A tyrosine sits midway along a helix of the target, among leucines and phenylalanines, with charged residues at the edges of this greasy patch. The target is a TnsA endonuclease N-terminal domain-containing protein from Paenibacillaceae, possibly a single domain of it, and the binder is an 89-residue miniprotein.

Target sequence: MDWNNKTWEFEDEAYSPKRKFNNKGSQWHPHIIGSFYSFRNSKVVEFESLNERLFYYFLELERDVVRYFVQPIQVPILTDKKEWFHIPDVLVFRQGSQPALIQIK

Starting binder: SRAERFLNALSRVLERTERKVANGFSEKEIEKYFDVEFEPSSKGTVRLRLIDFEEGEEFVVDVTEMSDEIRDKLVDIFLSMLETLSLAK

Computed backbone of the complex, before any changes:
Amino acid sequence: MDWNNKTWEFEDEAYSPKRKFNNKGSQWHPHIIGSFYSFRNSKVVEFESLNERLFYYFLELERDVVRYFVQPIQVPILTDKKEWFHIPDVLVFRQGSQPALIQIK
Amino acid sequence: SRAERFLNALSRVLERTERKVANGFSEKEIEKYFDVEFEPSSKGTVRLRLIDFEEGEEFVVDVTEMSDEIRDKLVDIFLSMLETLSLAK
């Protein structure tokens, strides 16, 4: 996988942060505690905890990370009579690898 | 070098954080003892700033000053810090 020659306009829009939604898909008010300029993403990235902050810094330092997306998608989970959503923490594009969905512990 | 001093300082912060977690500190309590900032420099490069509130010290390194070896060690320390914080109350 060669991500260094990719344009990202579609992904930047499609994987924009889903922080404003809860696991039922309803509007939610995120508790943003800070932000920083991400060089991998060429834009400001927000964080809600020290864990998120340190994980994003780890991704910025990791040599093969080309781009990453915070809370990138809502994944529908269908149960008997209810629909709810899972929102993975990060989608990471590493050069030479397939994209990875990651949950920050 | 500045990069080695930064690495050593972050290692000391990690060790103290490990002890605090073992003594029942929450993540919010731990946040009062240090801060790490990721900022643009005037040269268009990236700098890491570690602020150690316990010792009243500050360490700065530009990414361009890091060898691959030091960068790999910093990545390992960040991963260890994440693991440590995952154990916090």

All structures and binding effects here, however believable, are computed rather than measured.

At the start, binder helix 3 lies against target L54, F55, F58 and L61. Strands 1 and 2 cover the tyrosine, Y57, along with target F36 and F39, while helix 2 meets target L50. Each mutant is made from the working design, the best binder so far, and compared with it.

F38A removes a ring from binder strand 1 that touches target F36, F39, Y57 and E60. Computed binding is about unchanged, and F38 stays. The alanine still meets F36 and Y57, its backbone hydrogen bonds to Y57, and binder F34 picks up target L50. These new contacts may offset the lost surface, or the ring may contribute less than its size suggests.

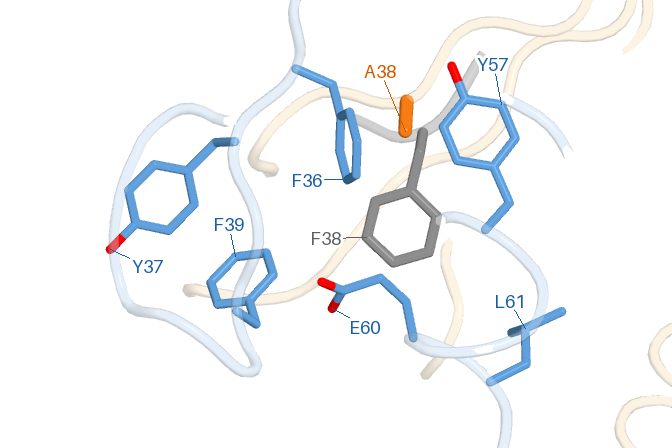
F38A beside target F36, F39, Y57 and E60, with the old side chain in gray, the new one in orange and target residues in blue. In every panel, a dashed line is a polar contact in that particular model; some don't hold up in repeat predictions, and the text doesn't count them.

D35W replaces the strand 1 aspartate that forms a salt bridge with target R53. The mutant comes out behind in the prediction and is dropped. It cannot be placed reliably on the target, so its contacts are unknown. A plausible cause is that a bulky, neutral indole cannot supply the countercharge that the carboxylate offers the arginine.

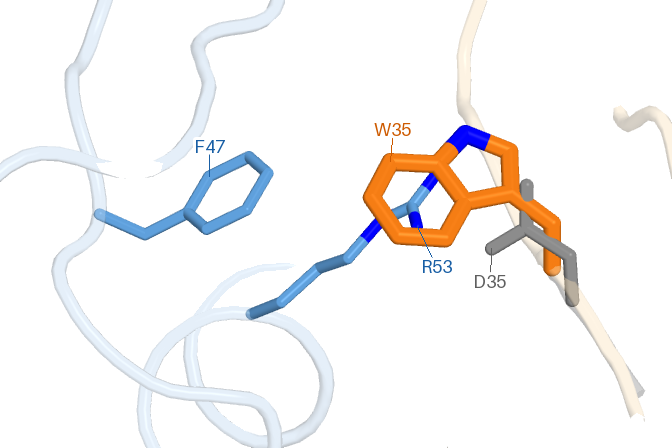
D35W with target F47 and R53.

V75R puts a long, charged side chain in helix 3, where valine rests against target F58 and L61. Computed binding goes up, and this becomes the working design. The arginine keeps F58, lies along target E62 and forms a salt bridge with it, though it also nears the like charge of target R63. Binder S86 gains contact with target K105. Arginine probably suits this border because its hydrocarbon stem can cover the hydrophobic patch while its tip reaches polar surroundings.

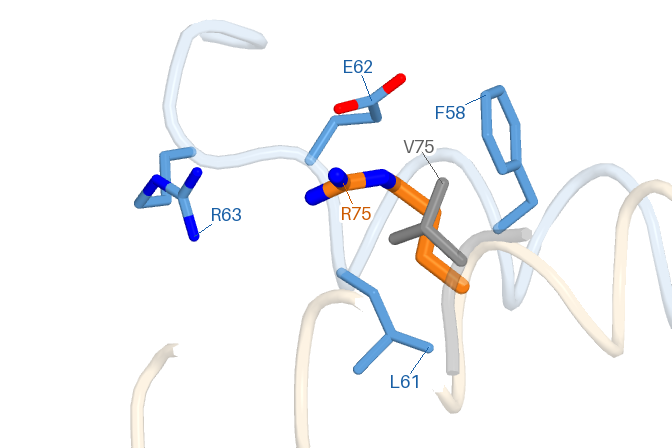
V75R with target F58, L61, E62 and R63.

F38V/G44W alters both strands. In the working design, F38 touches target F36, Y57 and E60 and has a backbone hydrogen bond to Y57, while G44 only grazes target F39. The result is a predicted loss, and neither mutation is kept. No dependable bound structure emerges. A branched valine may fit poorly, or tryptophan may crowd a place shaped around glycine, but the pair does not separate these possibilities.

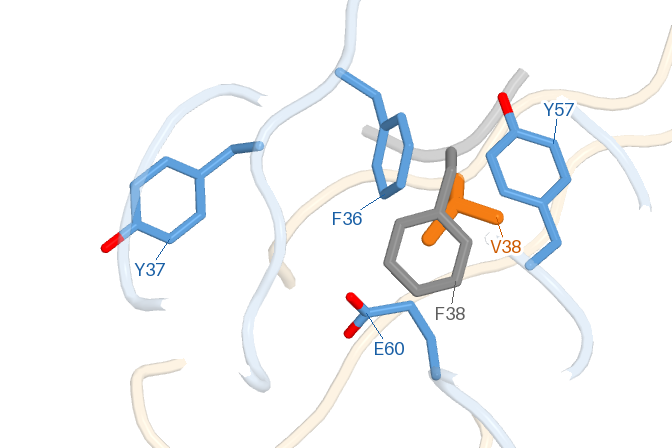
F38V with target F36, Y37, Y57 and E60.

S86P falls near the end of helix 3, where serine leans on target K105 and makes a backbone hydrogen bond to it. The prediction hardly moves, so serine remains. The proline backbone bonds to target N51 instead, and binder L87 takes over the K105 contact. Binder E31 loses a hydrogen bond to target L50, and binder M81 leaves target L54. The gains and losses of this rearrangement appear to cancel.

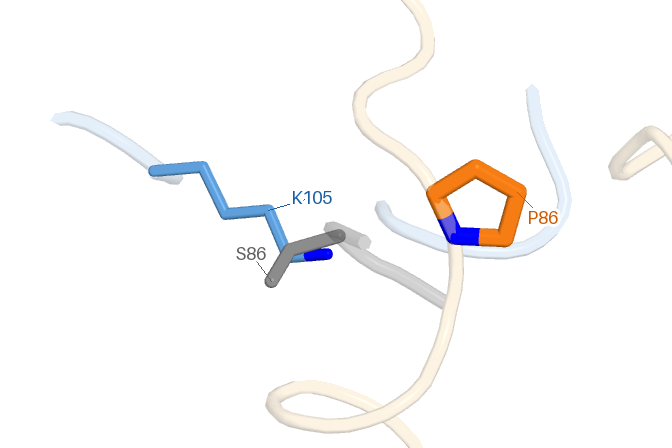
S86P near target K105, with the old binder laid onto the new pose.

E37W/S86D changes that same serine, with its K105 contacts, together with a strand 1 glutamate that just brushes target Y57. The pair is predicted to diminish binding and is set aside. Its position on the target is too uncertain to read contacts from. An aspartate near a lysine looks attractive on paper, but nothing here shows a salt bridge forming, and the cause of the loss is unresolved.

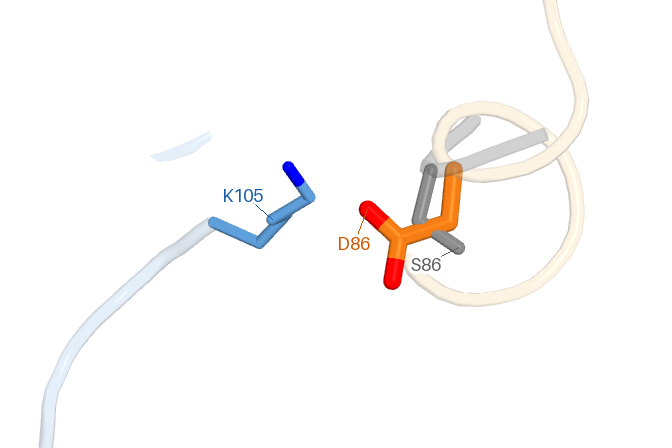
S86D with target K105.

F38M/V46Q exchanges the ring lying against target F36, Y57 and E60 for a flexible chain, and gives an amide to the strand 2 position that touches target F39. A large predicted gain follows, and both mutations enter the working design. M38 preserves the ring's contacts and the backbone bond to Y57. Q46 keeps F39 and adds a hydrogen bond to E60. In helix 3, R71 and R75 settle against target L61, and R75 is no longer close to target R63, although binder E31 loses its bond to the target L50 backbone. The new bond to E60 and a more adaptable side chain at 38 could both help, and neither can be credited alone.

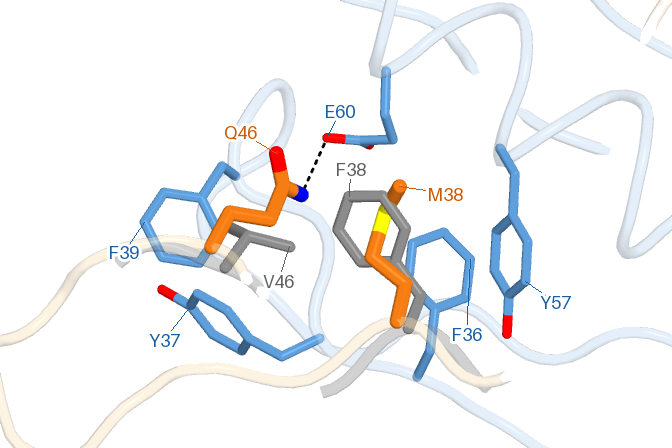
F38M/V46Q with target F36, Y37, F39, Y57 and E60.

M38I/R71W replaces that methionine, in contact with target F36, Y57 and E60, and a helix 3 arginine that touches target L61 and the similarly charged R63. Computed binding goes down sharply, and the mutant is discarded. I38 loses F36 and the backbone bond to Y57. W71 keeps both neighbors and hydrogen bonds to the L61 backbone, but binder P40, D68 and R75 lose their packing against target Y37, R63 and L61, respectively. Branching at 38, bulk at 71 or both may unsettle the interface enough to outweigh any relief of charge repulsion.

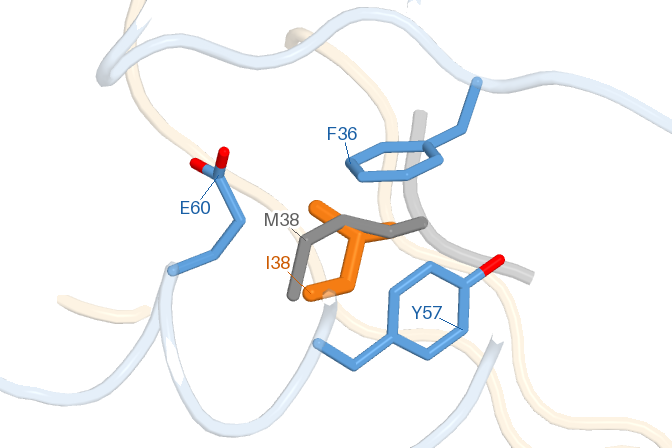
M38I with target F36, Y57 and E60.

R75I takes the charge from a residue that contacts target F58, L61 and E62 and forms a salt bridge with E62. The two designs come out level in the prediction, and R75 is retained. Isoleucine touches the same residues without the bridge. This suggests that arginine's earlier advantage over valine owes more to added reach and packing than to charge pairing.

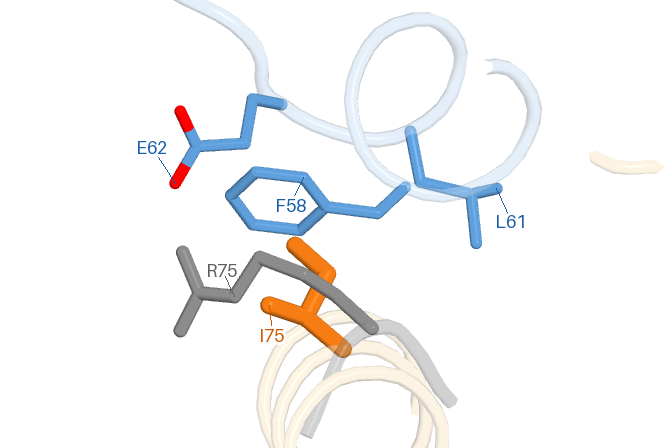
R75I with target F58, L61 and E62.

E37W/V63I enlarges two marginal residues: E37 skims target Y57, and V63, in a binder loop, scarcely reaches target L61. Computed binding holds steady, and neither is adopted. W37 now lies against target R53 and I63 against L61, so extra contact at the fringe seems to be worth little. Since W37 is tolerated here, suspicion for the E37W/S86D loss shifts toward the aspartate, although the backgrounds differ.

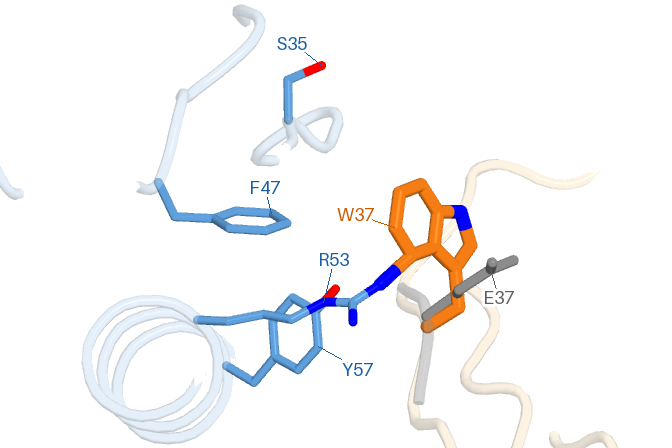
E37W with target S35, F47, R53 and Y57.

L82F introduces a ring in helix 3, where leucine meets target N51, L54 and F55. It is predicted to stabilize the complex and joins the working design. The phenylalanine keeps N51 and F55, gives up L54 and reaches target I104. Meanwhile binder L85 covers L54, S86 hydrogen bonds to N51, and R71 bonds to the backbone of target L61. The benefit may come from this reseating of the helix as much as from the ring itself.

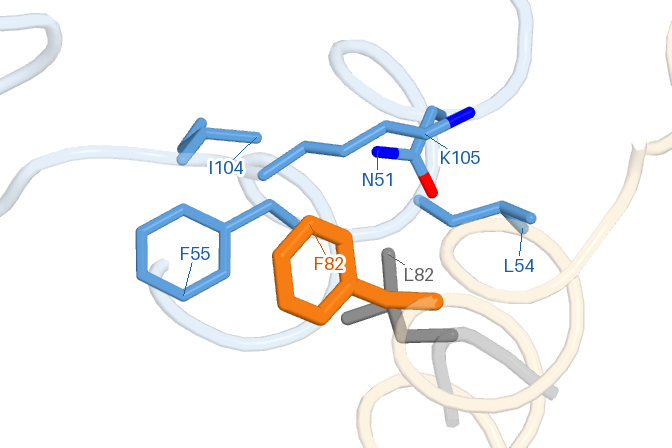
L82F with target N51, L54, F55, I104 and K105.

V36Y/M38Y places two tyrosines on strand 1. V36 touches target Y57 and makes backbone hydrogen bonds to target R53 and Y57. M38 also bonds to Y57 through its backbone, and nestles among target F36, Y57, E60 and L61. This mutant comes out far behind in the prediction and goes no further. Y36 spreads over target L50, L54 and Y57 but loses its backbone bonds, whereas Y38 keeps everything except L61. Binder R71 also loses its bond to L61. The rings probably displace the strand from its hydrogen bonding position, with the clearest disruption at 36, though neither mutation is tested alone.

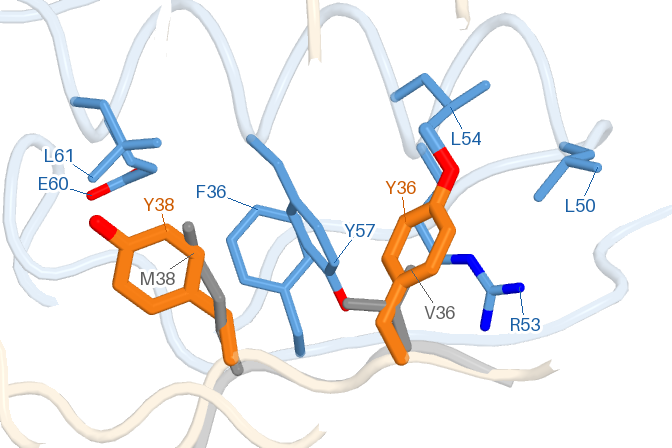
V36Y/M38Y with target F36, L50, R53, L54, Y57, E60 and L61.

F82T swaps the ring touching target N51, F55 and I104 for a small polar side chain. There is no clear predicted gain or loss, and F82 stays. Threonine remains against F55 and hydrogen bonds to its backbone. Binder L79 gains F55, L85 trades target L54 for N51, and S86 loses its bond to N51. A ring is apparently optional here, perhaps because a hydrogen bond and help from neighbors can substitute for it.

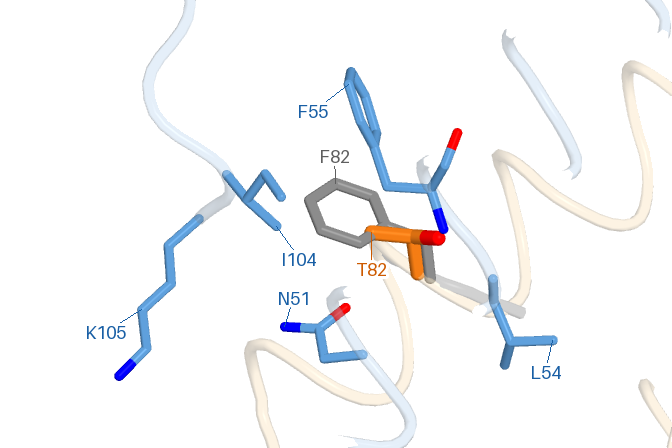
F82T with target N51, L54, F55, I104 and K105.

E27Y/R75E changes both ends of the site. E27, in helix 2, touches target L50 and hydrogen bonds to the backbone of L50 and N51. R75 lies across target F58 and L61 and pairs with target E62. The combination is predicted to destabilize the complex and is not carried forward. Y27 preserves the glutamate's interactions and adds packing against N51, while E75 loses L61 and brings a negative charge close to E62. That repulsion is the likelier cause, though a cost from the tyrosine cannot be excluded.

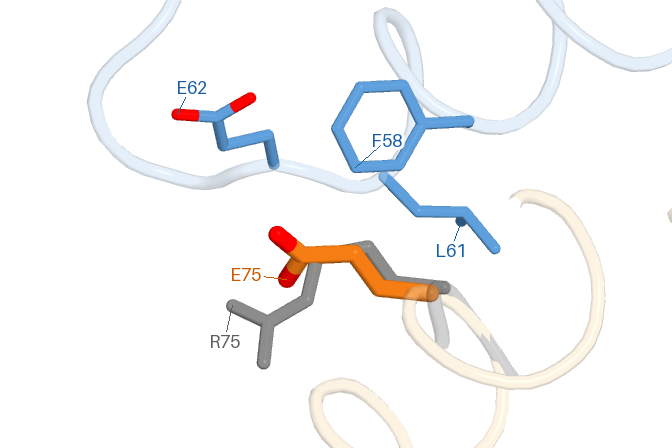
R75E with target F58, L61 and E62.

E37K/M81L reverses a charge in only glancing contact with target R53 and Y57, and replaces a helix 3 methionine resting on target L54. Predicted binding is much the same, leaving the working design as it is. K37 remains at the edge of Y57, and L81 covers L54. Position 37 seems too peripheral for its charge to matter much, and either hydrophobic side chain appears adequate at 81.

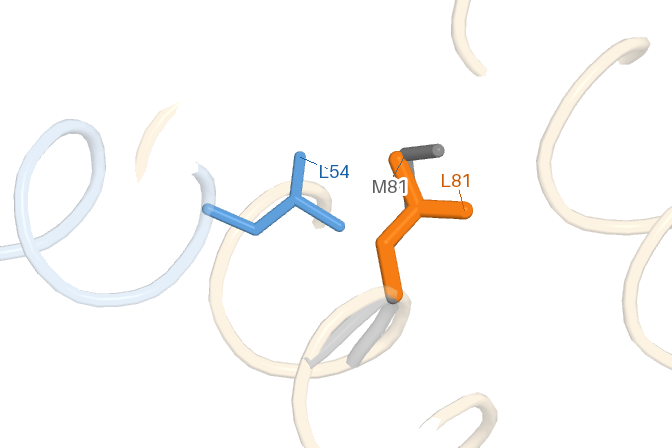
M81L with target L54.

R75K substitutes another basic residue for the arginine that spans target F58, L61 and E62 and pairs with the last. The prediction is essentially a tie, and arginine is kept. Lysine touches the same residues but forms no salt bridge. As with isoleucine, the inference is that covering this surface matters more than pairing with E62.

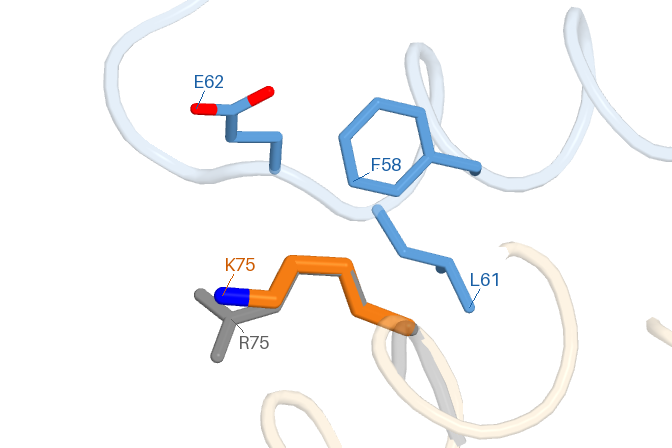
R75K with target F58, L61 and E62.

The best design overall is F38M/V46Q/V75R/L82F, which comes out far ahead of the start in the prediction and has a confidently modelled interface.

Final binder: SRAERFLNALSRVLERTERKVANGFSEKEIEKYFDVEMEPSSKGTQRLRLIDFEEGEEFVVDVTEMSDEIRDKLRDIFLSMFETLSLAK

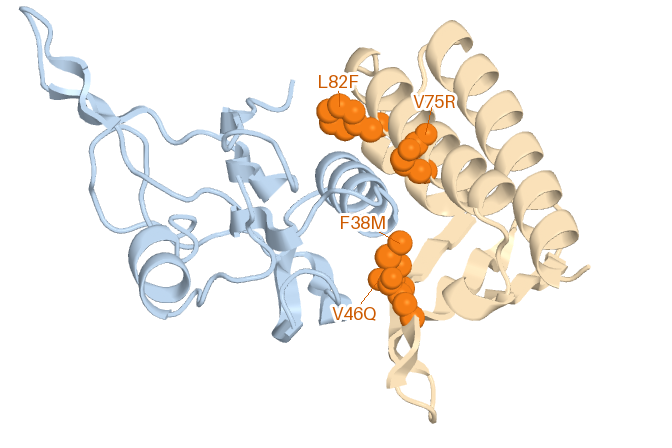
The whole final complex, with the target in pale blue, the binder in pale orange and side chains that differ from the start as orange spheres.

The predictions favor a binder that covers the target's hydrophobic helix and meets its rim with polar groups. On helix 3, F78, L79, M81, F82 and L85 cover the stretch from target L50 to L61. Position 82 does better with phenylalanine than with leucine, and a hydrogen bonding threonine serves about as well as the ring. Position 75 wants a side chain that reaches across target F58, L61 and E62, whether arginine, lysine or isoleucine.

On the strands, the favored arrangement holds the backbone of V36 and M38 within hydrogen bonding distance of target Y57, and combines a flexible methionine at 38 with a glutamine at 46 that reaches target E60. Binder D35 is best left to pair with target R53. Binder D68 and D72 pair with target R63 in the final model, though neither is tested. Positions 37, 63 and 81 accept substitutions with no predicted benefit.

The predictions disfavor tryptophan at 35. With less certainty, because these come from paired mutations, they also argue against acids at 75 or 86, valine or isoleucine at 38, tryptophan at 44 or 71, and tyrosines at 36 and 38 together.